# Reviewing a minibinder for myosin light chain kinase 2

A tryptophan sits among helices, flanked by a mostly nonpolar surface, on myosin light chain kinase 2 from Pelodiscus sinensis. This review follows a 70-residue helical minibinder at that site. Nothing here has been made or tested, and all structures and binding effects are predictions.

Target sequence: GKFGEVRTCTERGTGLKLAAKIIKKQNPKDKEMALLEIEVMNQLNHQNLIQLYEAIETPREIVLFMEFVEGGELFERIIDEDYHLTEVDCMVFVRQICDGITFMHQMRVLHLDLKPENILCVASTGHMVKIIDFGLARRYNPREKLKVNFGTPEFLSPEVVNYDQVSYSTDMWSLGVITYMLVG

Starting binder: MKFKLTEERKEAIREYVERNKEKILKEFGGNILLAFAVVFAYAAKLAGGPENINEESLNELFEEVEELLR

Each round mutates the parent sequence, the best design so far, and is judged against it. Below, positions up to 70 belong to the binder and higher ones to the target, including that tryptophan, Trp173.

## Round 1: Leu33→Val/Ala41→Gly/Pro50→Phe/Phe62→Glu

Predicted affinity with these mutations is severely compromised, and no reliable complex emerges. In the parent, Leu33 on helix 2 meets Cys98, Ile101, Met172 and Leu175, while Ala41 meets Thr179 and Tyr180. Loop residue Pro50 touches Val177 and Tyr180, and Phe62 on helix 3 touches Met172. Shortened side chains, a crowded loop or a charge beside methionine could each be responsible.

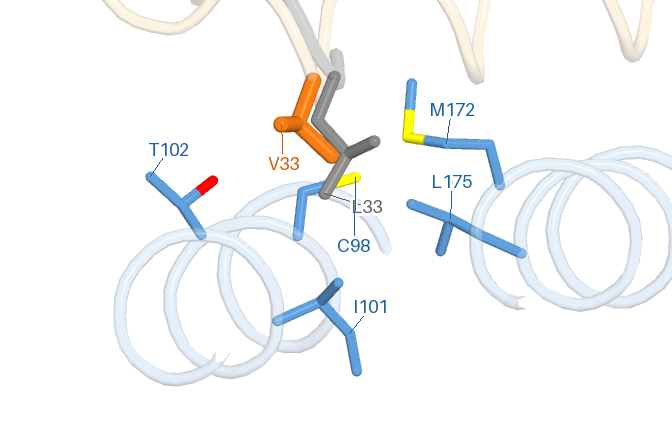
Leu33→Val near Cys98, Ile101, Met172 and Leu175, with the old side chain gray, the new one orange and target residues blue. Only one of the repeated predictions is pictured each time, with dashes for its possible hydrogen bonds; only those that persist from model to model count as bonds in the text.

## Round 2: Lys23→Ala/Phe40→Trp/Ala41→Gln

This variant's modelled engagement likely fades sharply, leaving its placement uncertain. Lys23 on helix 1 has no lasting contact to lose, but Phe40 on helix 2 lies against Trp173, Gly176 and Val177. Glycine leaves room for a ring, though perhaps not for tryptophan with an enlarged neighbor at 41.

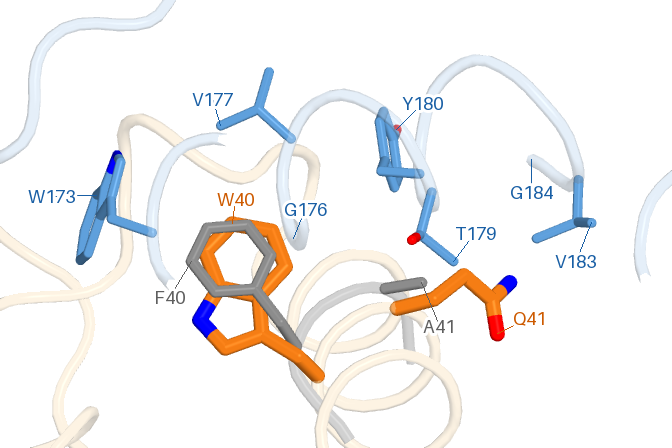
Phe40→Trp/Ala41→Gln beside Trp173, Gly176, Val177, Thr179 and Tyr180.

## Round 3: Leu34→Arg/Phe36→Leu/Ala41→Arg/Leu58→Val

If the binder takes on these mutations, its predicted engagement is greatly impaired, with no dependable binding mode. The parent's Leu34 covers Val94 and Cys98, Phe36 meets Met172, and Leu58 meets Trp173. Two arginines arriving on this largely nonpolar face would be costly to bury, and the other substitutions shrink hydrophobic side chains.

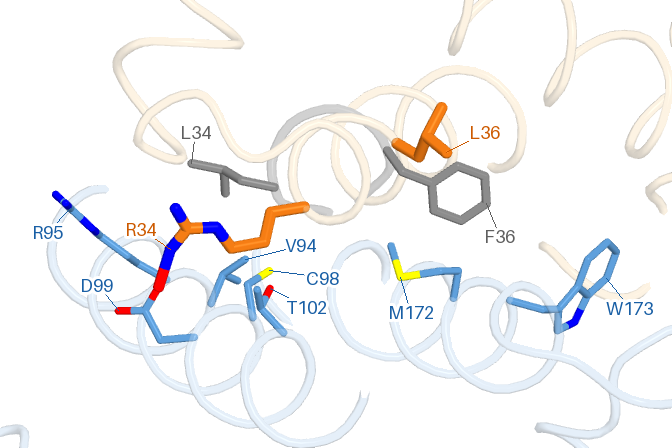
Leu34→Arg/Phe36→Leu near Val94, Cys98, Met172 and Trp173.

## Round 4: Gly29→Thr/Pro50→Leu/Phe62→Val

Computed affinity worsens greatly, and the binder finds no convincing position. Gly29 makes no regular target contact, although threonine might strain its loop. Replacing Pro50 may loosen the loop against Val177 and Tyr180, and valine offers Met172 less surface than Phe62 does.

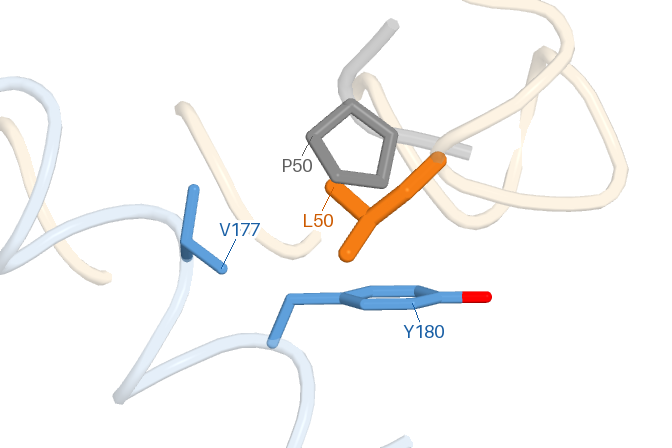
Pro50→Leu beside Val177 and Tyr180.

## Round 5: Ala37→Lys/Glu55→Arg/Leu58→Asn

The predicted verdict is greatly reduced binding, without a trustworthy complex. Glu55 on helix 3 touches Pro158 near the similarly charged Glu159, so arginine looks reasonable there. Any benefit may be swamped by lysine replacing Ala37 against Leu175 and Thr179, and by polar asparagine replacing Leu58 against Trp173.

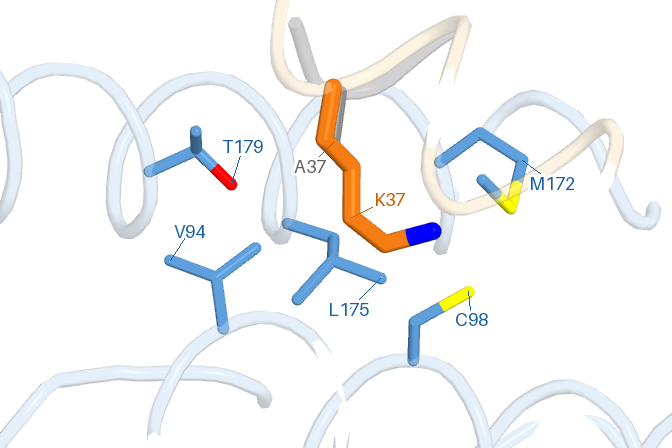
Ala37→Lys near Met172, Leu175 and Thr179.

## Round 6: Ala37→Pro/Val38→Leu/Ala47→Met

The predicted outcome is a gain of affinity, and this becomes the parent sequence. Pro37 keeps alanine's contacts with Leu175 and Thr179 and adds Val94, Cys98 and Met172, suggesting that a compact nonpolar ring suits the spot. Position 38 trades a faint contact with Met91 for one with Thr179, while 47 stays off the interface.

The binder also shifts. On helix 1, Tyr16 hydrogen-bonds to Glu87, Glu27 reaches Met91 and Phe28 reaches Val94, while Leu33 loses its hold on Ile101, Met172 and Leu175. The gain cannot be assigned to proline alone.

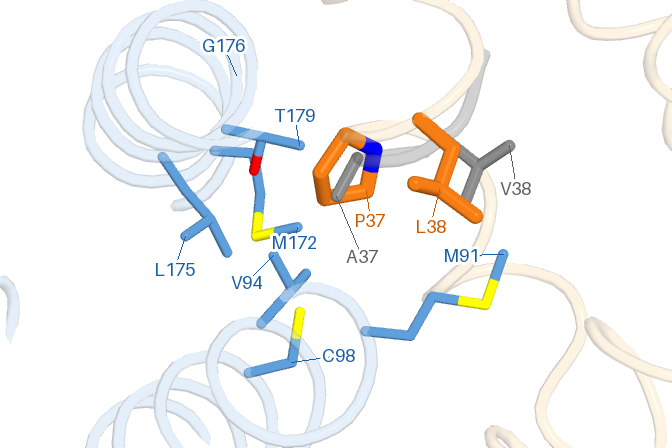
Ala37→Pro/Val38→Leu near Met91, Val94, Cys98, Met172, Leu175 and Thr179.

## Round 7: Arg9→Gln/Leu58→Phe/Glu60→Lys

Predicted affinity improves, and all three mutations carry forward. Leu58 by now only grazes Trp173, and none of the new side chains consistently touches the target. Tyr16 loses its hydrogen bond, and Glu27 loses both Met91 and a salt bridge to Arg95. The contacts do not explain this gain.

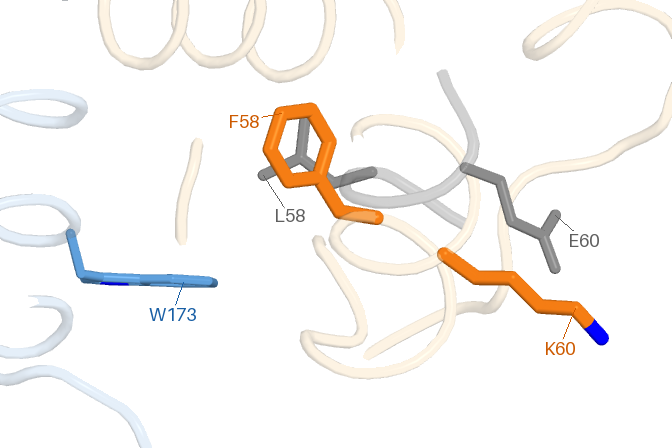
Leu58→Phe/Glu60→Lys, shown with Trp173.

## Round 8: Asn31→Phe/Phe40→Leu/Glu55→Leu

Modelled engagement likely drops steeply, and no credible arrangement remains. Loop residue Asn31 only brushes Thr102 in the parent, whereas Glu55 lies against Pro158 and Trp173. Leucine at 55 removes the charge near Glu159, but leucine at 40 gives up the flat ring over Gly176, plausibly a greater cost.

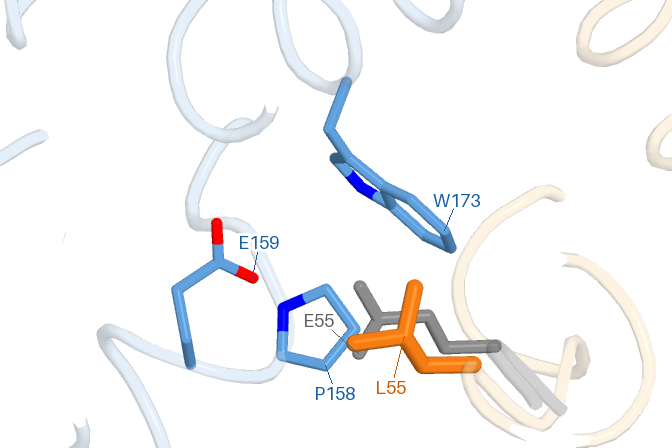
Glu55→Leu near Pro158, Glu159 and Trp173.

## Round 9: Phe28→Tyr/Phe40→Ser/Ala41→Thr

With these mutations, engagement is expected to be badly impaired, and the complex cannot be placed reliably. Phe28, which meets Met91 and Arg95 in the parent, gains a hydroxyl. Serine probably leaves a gap beside Trp173, while branched threonine may crowd Thr179 and Tyr180.

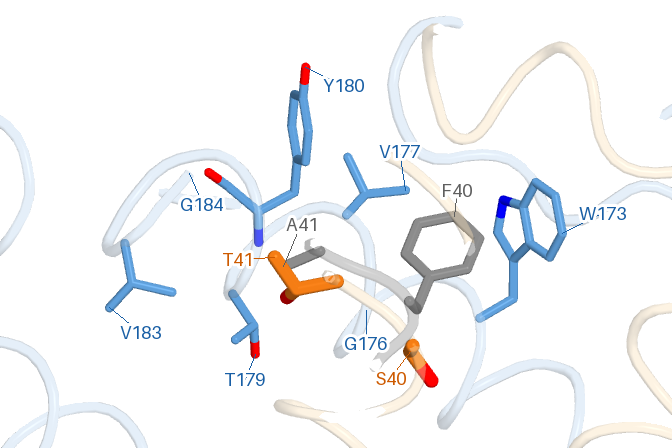
Ala41→Thr/Phe40→Ser beside Trp173, Gly176, Thr179 and Tyr180.

## Round 10: Lys26→Glu/Pro37→Ala/Phe40→Ala

Computed affinity worsens greatly. Position 26 stays clear of the target, and Ala37 keeps Leu175 and Thr179 but drops Met172. Ala40 merely skims Gly176, and Trp173 also loses Ile53 and Glu55. Asn31 gains a hydrogen bond to Asp99 and Leu33 regains Ile101 and Leu175, but these apparently cannot compensate for uncovering the tryptophan.

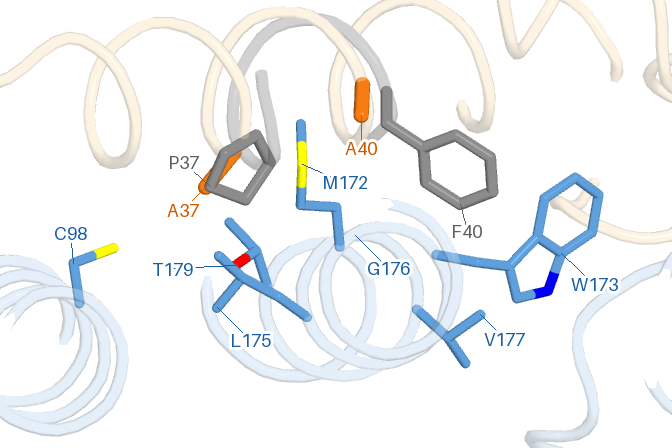
Pro37→Ala/Phe40→Ala near Met172, Trp173, Leu175, Gly176 and Thr179.

## Round 11: Glu27→Tyr/Leu33→Phe/Phe36→Ile

The modelled verdict is reduced binding. Tyr27 keeps the backbone hydrogen bond to Arg95 and adds Val88 and Met91. Elsewhere, Lys23 pairs with Glu87, Phe28 reaches Val94 and Pro37 reaches Cys98. However, positions 33 and 36 both leave Met172, and losing Phe36's firm contact may outweigh those additions.

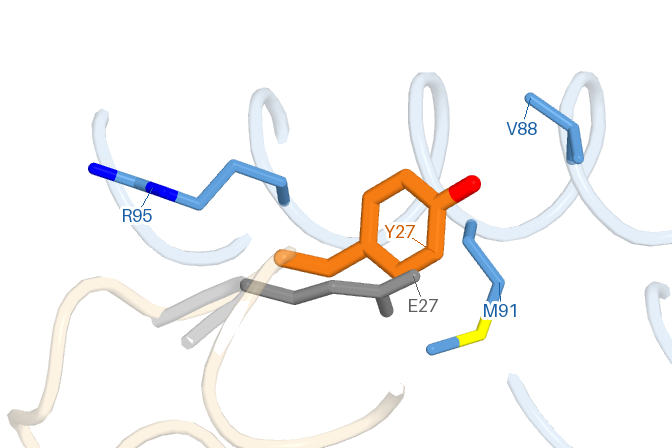
Glu27→Tyr beside Val88, Met91 and Arg95.

## Round 12: Phe3→Arg/Leu25→Lys/Ile32→Pro/Leu33→Met

A gain of affinity is predicted, making this the new parent sequence. Positions 3, 25 and 32 make no sustained target contact before or after, and Met33 grazes Met172 as leucine did. Glu27 recovers its salt bridge to Arg95, and Phe28 reaches Cys98 as Leu34 eases away from it. The benefit may be indirect, perhaps with proline steadying the start of helix 2.

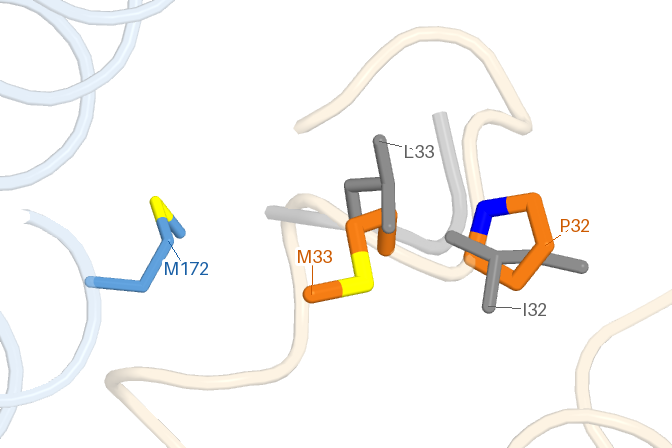
Leu33→Met/Ile32→Pro, shown with Met172.

## Round 13: Leu34→His/Phe40→Ser/Glu55→Ile

Predicted affinity is heavily compromised. His34 sits closer to Cys98 and Thr102 than leucine did, hydrogen-bonding to Thr102, and Ile55 keeps Pro158 and Trp173 without the charge. Yet Ser40 retains only a light touch on Gly176, and the Ile53–Trp173, Pro37–Thr179 and Glu27–Arg95 contacts disappear. Losing the ring at 40 is the likeliest cause.

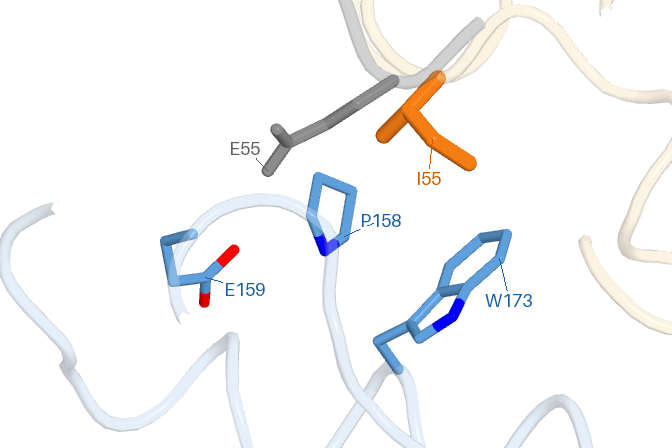
Glu55→Ile beside Pro158, Glu159 and Trp173.

## Round 14: Glu27→Pro/Phe28→Tyr/Leu38→Val

This variant's computed engagement likely fades. Pro27 gives up Met91 and cannot form the salt bridge to Arg95, Tyr28 keeps Arg95 but loses Cys98, and Val38 only brushes Met91 where leucine sat firmly. Met33 moves closer to Met172, evidently too little to offset the thinner contact around Met91 and Arg95.

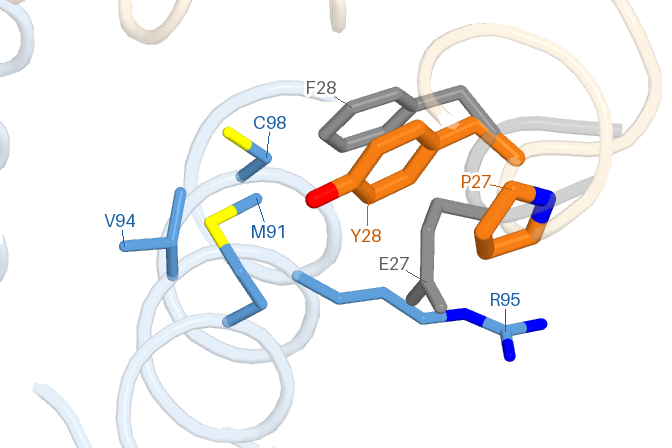
Phe28→Tyr/Glu27→Pro near Met91, Arg95 and Cys98.

## Round 15: Phe28→Leu/Pro37→Ala/Lys45→Val/Gly49→Ile

If the binder takes on these mutations, predicted engagement is severely impaired and its position becomes uncertain. The parent's Phe28 meets Arg95 and Cys98, Pro37 meets Leu175 and Thr179, and Lys45 and Gly49 skim Tyr180. Alanine at 37 is compatible with the starting complex, so it may not be the whole cause; isoleucine could also distort the loop at 49.

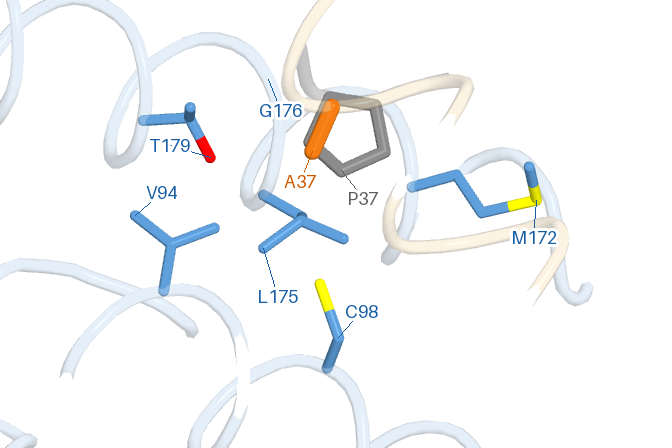
Pro37→Ala near Met172, Leu175 and Thr179.

## What the predictions favor

The best design comes from round 12 and retains the mutations of rounds 6 and 7. Its interface is modelled with confidence, and its predicted binding is far better than the starting binder's.

Final binder: MKRKLTEEQKEAIREYVERNKEKIKKEFGGNPMLAFPLVFAYAAKLMGGPENINEESFNKLFEEVEELLR

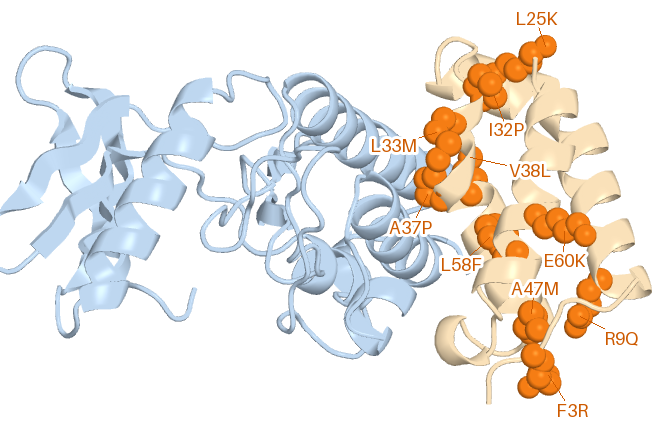
The final complex, with the target pale blue, the binder pale orange and side chains that differ from the start as orange spheres.

The predictions favor nonpolar cover around the target's Trp173. Phe40 spans Trp173, Gly176 and Val177, supported by Ile53 and by Phe36, which also meets Met172. Compact residues suit the neighboring surface: Pro37 against Leu175 and Thr179, Ala41 against Thr179 and Tyr180, and Ala44 and Pro50 against Tyr180. Alongside, Glu27 pairs with Arg95, Phe28 meets Arg95 and Cys98, and Leu38 covers Met91.

Every variant replacing Phe40, Ala41 or Pro50 fares far worse, although none changes those positions alone. The models therefore argue against resizing them, burying charges on helix 2, or trading central packing for peripheral contacts. Glu55 remains near Glu159, and its best side chain is unresolved because each replacement accompanies other potentially damaging mutations.